User: This nanobody covers a surface of strands, helices and loops on a DUF2513 domain-containing protein from Hyphomicrobiales.

Target: MSTMDYHYQTMGRILSYLVEAGLSRVDFGGGDAMDIMTHRIGDEDDVLKTFADVLHWLNDEGLIRVRSIQEFDGGYAFNGVQLTSKGIAIIQAKPKDPELGESIEKKLAEPGDTDAAIYTKIGAFVGGAIAAGIQTLAG

Starting nanobody: QVQLQESGGGLVQPGGSLRLSCAASGFTFSTYSMRWYRQAPGEEREFVAFITSKGDRTNYADSVKGRFTISRDNGKNTLYLQMNSLKPEDTAVYFCVAMDKYGRSSWGQGTQVTVSS

Predicted complex (target, then binder):
Amino acid sequence: MSTMDYHYQTMGRILSYLVEAGLSRVDFGGGDAMDIMTHRIGDEDDVLKTFADVLHWLNDEGLIRVRSIQEFDGGYAFNGVQLTSKGIAIIQAKPKDPELGESIEKKLAEPGDTDAAIYTKIGAFVGGAIAAGIQTLAG
Amino acid sequence: QVQLQESGGGLVQPGGSLRLSCAASGFTFSTYSMRWYRQAPGEEREFVAFITSKGDRTNYADSVKGRFTISRDNGKNTLYLQMNSLKPEDTAVYFCVAMDKYGRSSWGQGTQVTVSS
Repeated sequence: MSTMDYHYQTMGRILSYLVEAGLSRVDFGGGDAMDIMTHRIGDEDDVLKTFADVLHWLNDEGLIRVRSIQEFDGGYAFNGVQLTSKGIAIIQAKPKDPELGESIEKKLAEPGDTDAAIYTKIGAFVGGAIAAGIQTLAG
Repeated sequence: QVQLQESGGGLVQPGGSLRLSCAASGFTFSTYSMRWYRQAPGEEREFVAFITSKGDRTNYADSVKGRFTISRDNGKNTLYLQMNSLKPEDTAVYFCVAMDKYGRSSWGQGTQVTVSS
């Protein structure tokens, strides 16, 4: 699995929590990364770093907002994380991949466990939507 | 204050089995993800096994996969490592590790496992 695929899977897993929360704010700490991610074996620091990097990227790209970020030796917390209107628009858009169904939002709301490959496809869709369409959508 | 006490280490022949226990106190055990690490003389600490706070997912280092089983009993505040088919390269001090909600780890003192003929 490539580094970008791992980051995409991480993004999909984070979005699952945000879709479940709707507009409610969610707190993510480094400890949550261990429960949320399927990590590369034996690399706890990489899991913690990747989780934070993806949250920062989503924030910098304007898909989420964060009330506060605390970073300290050995740990972090992203407090009050919430999808923005841009984030909502992307998760409600119809993806081309038929495995993702009518929208990312509806796909993540389905009962049962979501496959790791589906999380990766979700992250790839989100990344692609930002790269291809943000200037067009913002018009 | 997080307190972690490992036990169950000892001397065992190749192919043998040991069960390590880690008694936890001073925190709400059921909300923490848990790990086993090991360290052989002159080497860096090595990841062995991971279990989520609820116990519903586990991961293992490739070197122990299929031979070691991590488990937890949240009612007894105890983490376990069942080690089967032990090899000389499994010789190390084994550490119980608890991770808080921020990602900060607390380590036990370790228990020695020696696999030798």

How should I read the trials?

Advisor: All structures and binding outcomes here are predictions from modelled interfaces, not measurements. Each trial mutates the baseline, the best binder so far. Numbering is sequential along each chain, not by an antibody scheme.

User: Y102 in the binder's CDR3 lies against target F72 and A77 and makes backbone hydrogen bonds with G30 and Y76. Is Y102→N predicted to be favourable or unfavourable for binding?

Advisor: Unfavourable. No reliable pose emerges. Asparagine could offer the same backbone bonds, so the missing aromatic ring is the likely problem.

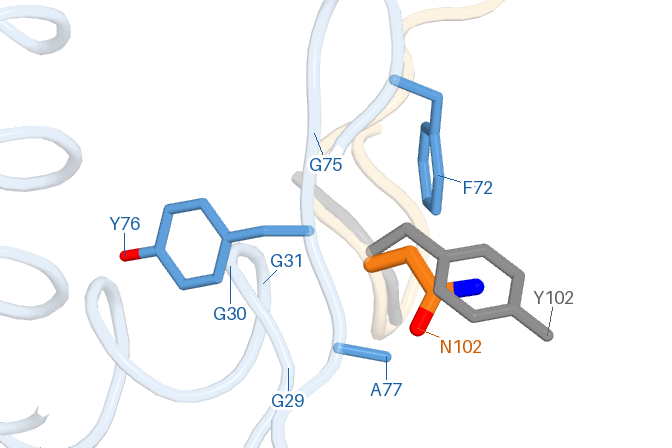
Y102→N near target G30, F72, Y76 and A77, with the old side chain gray, the new one orange and the target blue. These views use one predicted model apiece and draw its polar contacts as dashes; some don't hold up in repeat predictions, and the text doesn't count them.

User: S53 in CDR2 hydrogen-bonds to target D35 through backbone and side chain, while D100 in CDR3 grazes target G31. If we make S53→T + D100→N, do we lose predicted affinity?

Advisor: Yes, it falls, and the pose is uncertain. Either the added methyl or the lost charge could be responsible.

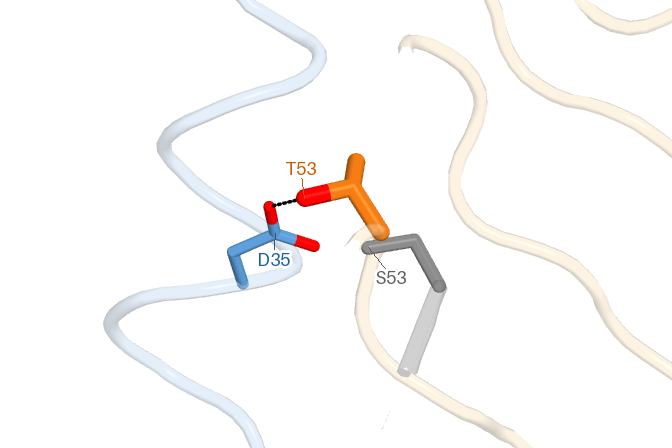
S53→T beside target D35.

User: R104 in CDR3 rests on target F72 and G74. If you tried R104→A, what would you anticipate for binding?

Advisor: A large predicted decline, with no dependable pose. Alanine probably cannot cover F72 as the long arginine does.

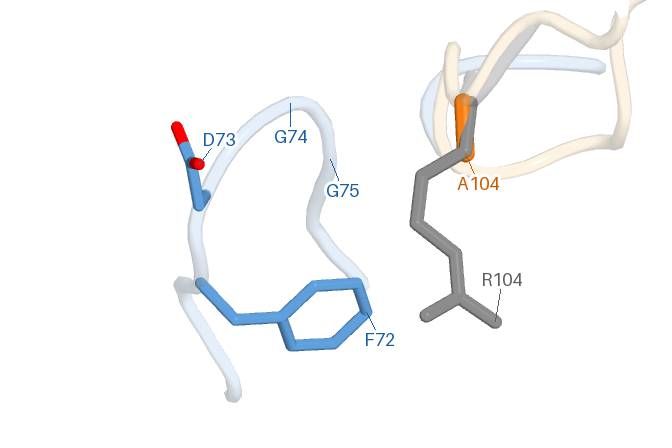
R104→A overlaid on the baseline pose, near target F72 and G74.

User: S105 in CDR3 has no lasting target contact. What does S105→V do to predicted binding?

Advisor: It weakens binding and leaves the pose unsettled. The contacts don't explain why, though a branched side chain might disturb the loop.

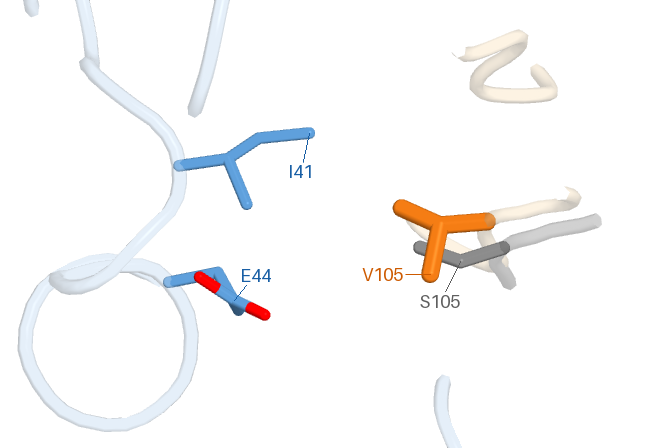
S105→V with target I41 and E44.

User: R57 in CDR2 hydrogen-bonds to the backbone of target D35. Is R57→H favourable or unfavourable in the model?

Advisor: Neither; it looks neutral, so the baseline stays. Histidine leans on target T38 instead, suggesting that the hydrogen bond is replaceable.

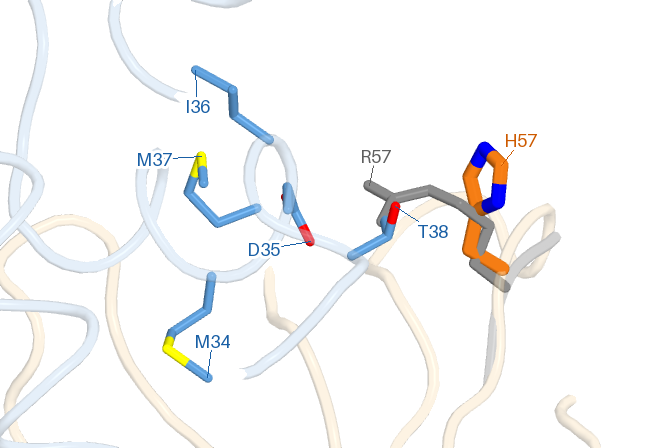
R57→H near target D35 and T38.

User: In CDR3, M99 nestles against target G31, M34 and L48, and G103 skims G30, G31, L48 and G74. Does M99→S + G103→F cost predicted affinity?

Advisor: Yes, a great deal, and no trustworthy pose remains. Serine gives up hydrophobic bulk, while phenylalanine may crowd a close approach to the target. The two effects cannot be separated.

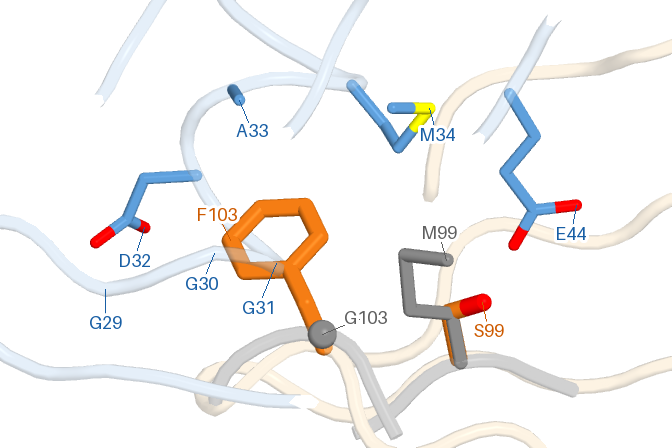
M99→S + G103→F overlaid on the baseline pose, near target G30, G31 and M34.

User: F50 in CDR2 sits against target M34 and H39. What would you expect for binding from F50→L?

Advisor: A predicted decline, with the placement in doubt. Leucine is still hydrophobic, but a flat ring probably fits against methionine and histidine better.

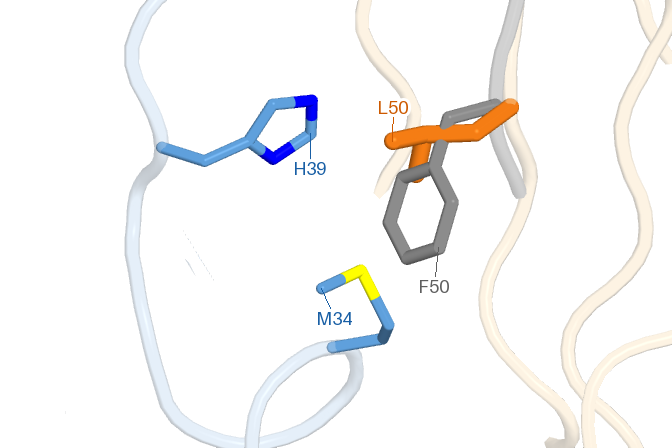
F50→L overlaid on the baseline pose, beside target M34 and H39.

User: S33 in CDR1 brushes target M34 and D35, and Y102 still lies on target F72 and A77. What does S33→P + Y102→W do to modelled binding?

Advisor: It strengthens binding, and both mutations enter the baseline. P33 packs against target M34. W102 keeps tyrosine's packing and backbone bonds and also reaches target G29. Binder K101 gains a hydrogen bond to the target's D27 backbone and a salt bridge with D32. A stiffer CDR1 and a broader ring could both help, but this trial cannot divide the credit.

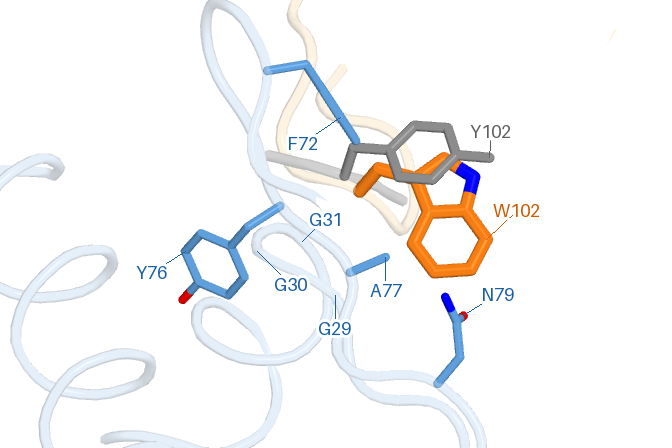
Y102→W among target G29, G30, F72, Y76 and A77.

User: Y32 in CDR1 makes no persistent contact with the target. Is Y32→H predicted to be favourable or unfavourable?

Advisor: Favourable, and it is carried forward. Histidine makes no steady contact either, so the contacts leave the gain unexplained.

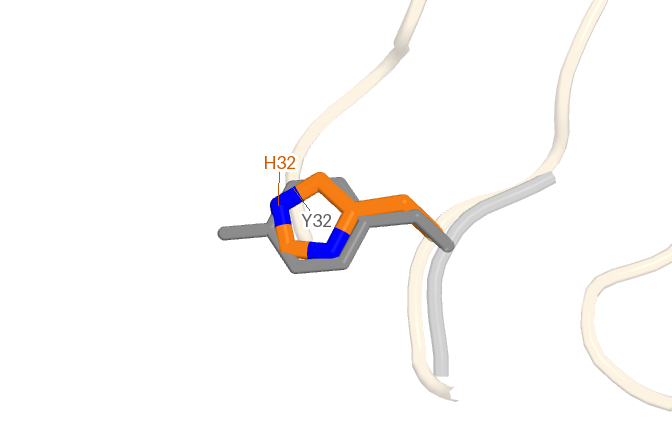
Y32→H, with no target residue close enough to draw.

User: S53 hydrogen-bonds to target D35, and S105 now lightly touches target E44. If we make S53→T + S105→K, does predicted affinity drop?

Advisor: Yes, it drops. Yet T53 keeps both bonds and packs on D35, as does binder T52, while K105 forms a salt bridge with E44. Binder K101 also gains a backbone bond with target D32. Added contacts evidently need not help, perhaps because burying polar groups means stripping away their water.

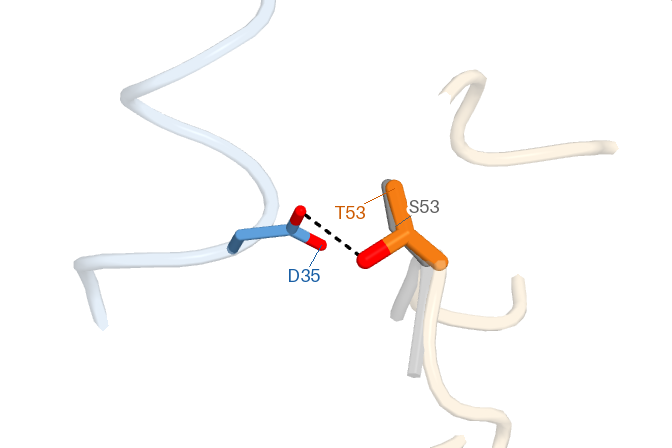
S53→T next to target D35.

User: T52 in CDR2 only grazes target M34 and D35, next to S53 and its bonds to D35. What would you anticipate from T52→N + S53→T?

Advisor: A large decline in predicted binding. N52 makes similarly faint contact and T53 keeps the bonds while packing on D35, but binder K101 loses its hold on target D27. Every variant containing T53 so far fares worse, which casts suspicion on it, though none tests it alone.

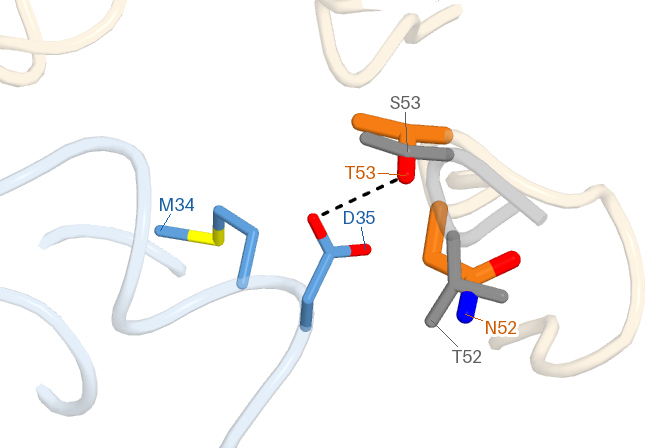
T52→N + S53→T near target M34 and D35.

User: P33 rests on target M34, and R57 now hydrogen-bonds to the backbones of target D35 and M37. What does P33→S + R57→G do to predicted binding?

Advisor: It weakens binding sharply, and no convincing pose forms. Both mutations remove contacts and loosen the backbone, so this trial alone cannot assign the loss.

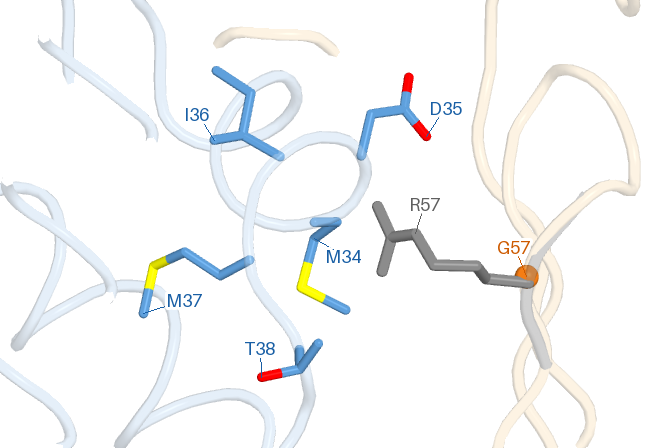
R57→G overlaid on the baseline pose, near target D35, M37 and T38.

User: R104 lies against target F72. Is R104→F favourable or unfavourable for modelled binding?

Advisor: Strongly unfavourable, although phenylalanine still contacts F72. Since alanine also fares badly, arginine may supply more than bulk, perhaps a positive charge suited to the aromatic ring and this acidic target.

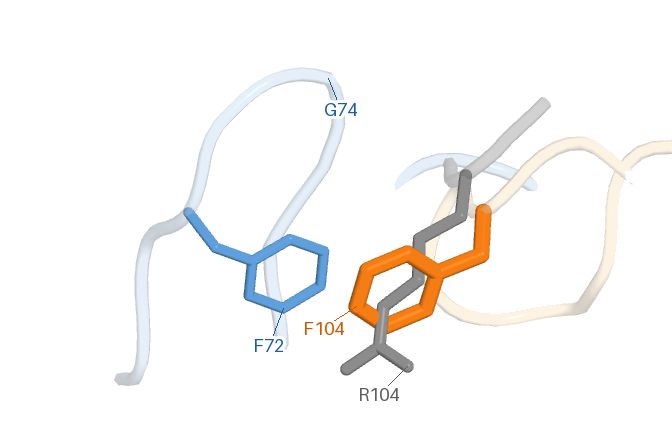
R104→F beside target F72 and G74.

User: S53 bonds to target D35, and R57 to the backbones of D35 and M37. If we make S53→Y + R57→K, do we lose predicted affinity?

Advisor: Yes, heavily, and the pose becomes unreliable. Tyrosine may be too large for serine's place against D35, but lysine's share is unknown.

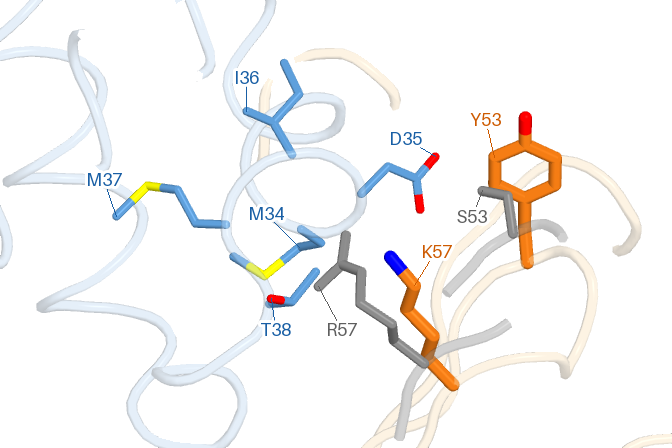
S53→Y + R57→K near target D35, M37 and T38.

User: N59 in CDR2 packs against target H39. If you tried N59→L, what would you expect?

Advisor: A decline in predicted binding. Leucine contacts target I41 instead, and binder R57 loses its bond to the M37 backbone. A polar side chain may suit this spot better, though the contacts do not settle it.

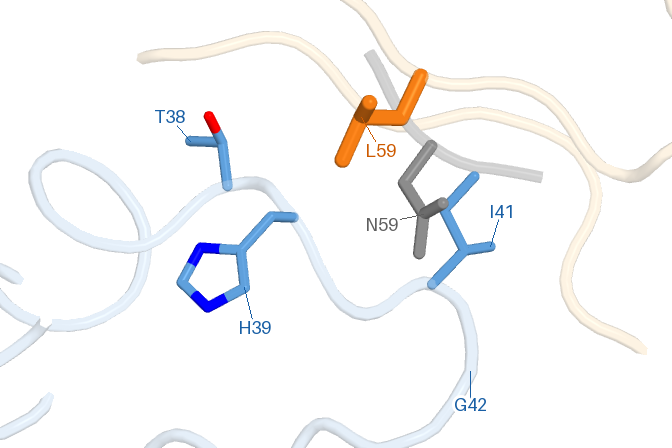
N59→L near target H39 and I41.

User: F50 still sits on target M34 and H39. What does F50→M do to computed binding?

Advisor: It weakens binding greatly. Methionine hardly reaches either residue. Binder Y37, in the framework, also loses its hydrogen bond to target E44, and K101 lets go of target D27. Together with the leucine result, this suggests that the ring helps seat the wider interface.

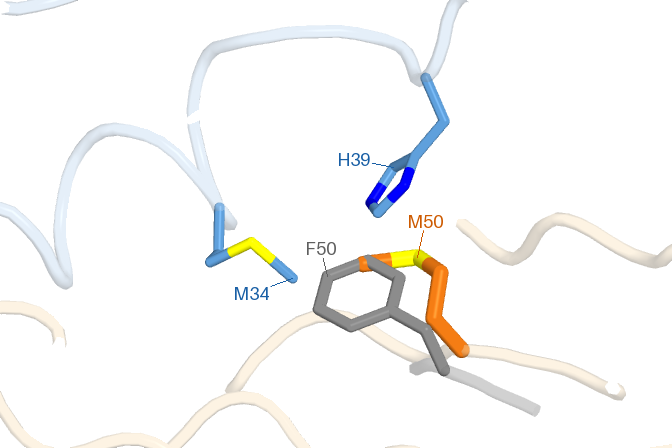
F50→M beside target M34 and H39.

User: R57 holds the backbones of target D35 and M37. Is R57→G by itself predicted to be favourable or unfavourable?

Advisor: Favourable, and it joins the baseline. Glycine just brushes target T38. Binder W102 gains packing on target D27, while F50 and N59 come away from H39. Removing the long side chain may let the binder settle differently, and histidine's neutral result already suggested arginine is dispensable. This variant differs from P33→S + R57→G only at position 33, so proline appears important, at least alongside G57.

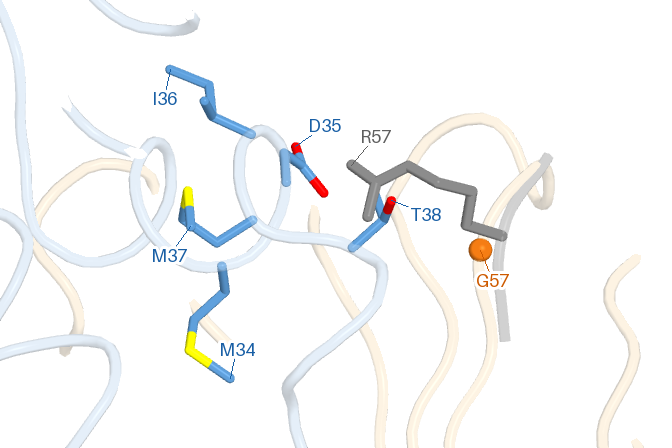
R57→G near target D35, M37 and T38.

User: Which design comes out best overall?

Advisor: The one carrying Y32→H + S33→P + R57→G + Y102→W. Its predicted binding is far better than the starting nanobody's, and its interface is modelled with confidence.

Final nanobody: QVQLQESGGGLVQPGGSLRLSCAASGFTFSTHPMRWYRQAPGEEREFVAFITSKGDGTNYADSVKGRFTISRDNGKNTLYLQMNSLKPEDTAVYFCVAMDKWGRSSWGQGTQVTVSS

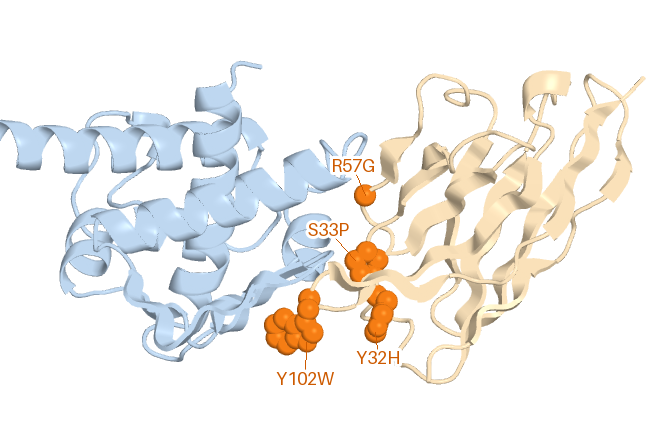
The final complex, with the target pale blue, the binder pale orange and side chains that differ from the start as orange spheres.

User: What does this target want from a binder?

Advisor: In CDR3, the predictions favor a large aromatic at 102, with tryptophan covering target D27, G29, F72 and A77 while its backbone bonds to G30 and Y76. They favor arginine at 104 against F72. Binder K101 bonds to the target backbone and pairs with D32, and binder R35 pairs with target E44, though neither is tested by mutation.

Around target M34 and D35, they favor phenylalanine at binder position 50, proline at 33 and a small hydrogen-bonding serine at 53. The evidence for S53, like that for keeping T52, M99, D100 and G103, comes only from paired mutations. Glycine at 57 and histidine at 32 are preferred despite little or no contact.

The predictions argue against giving up the ring at 50 or 102, putting alanine or phenylalanine at 104, placing leucine at 59, or enlarging S53 or S105. An extra contact alone is no reason to expect tighter binding.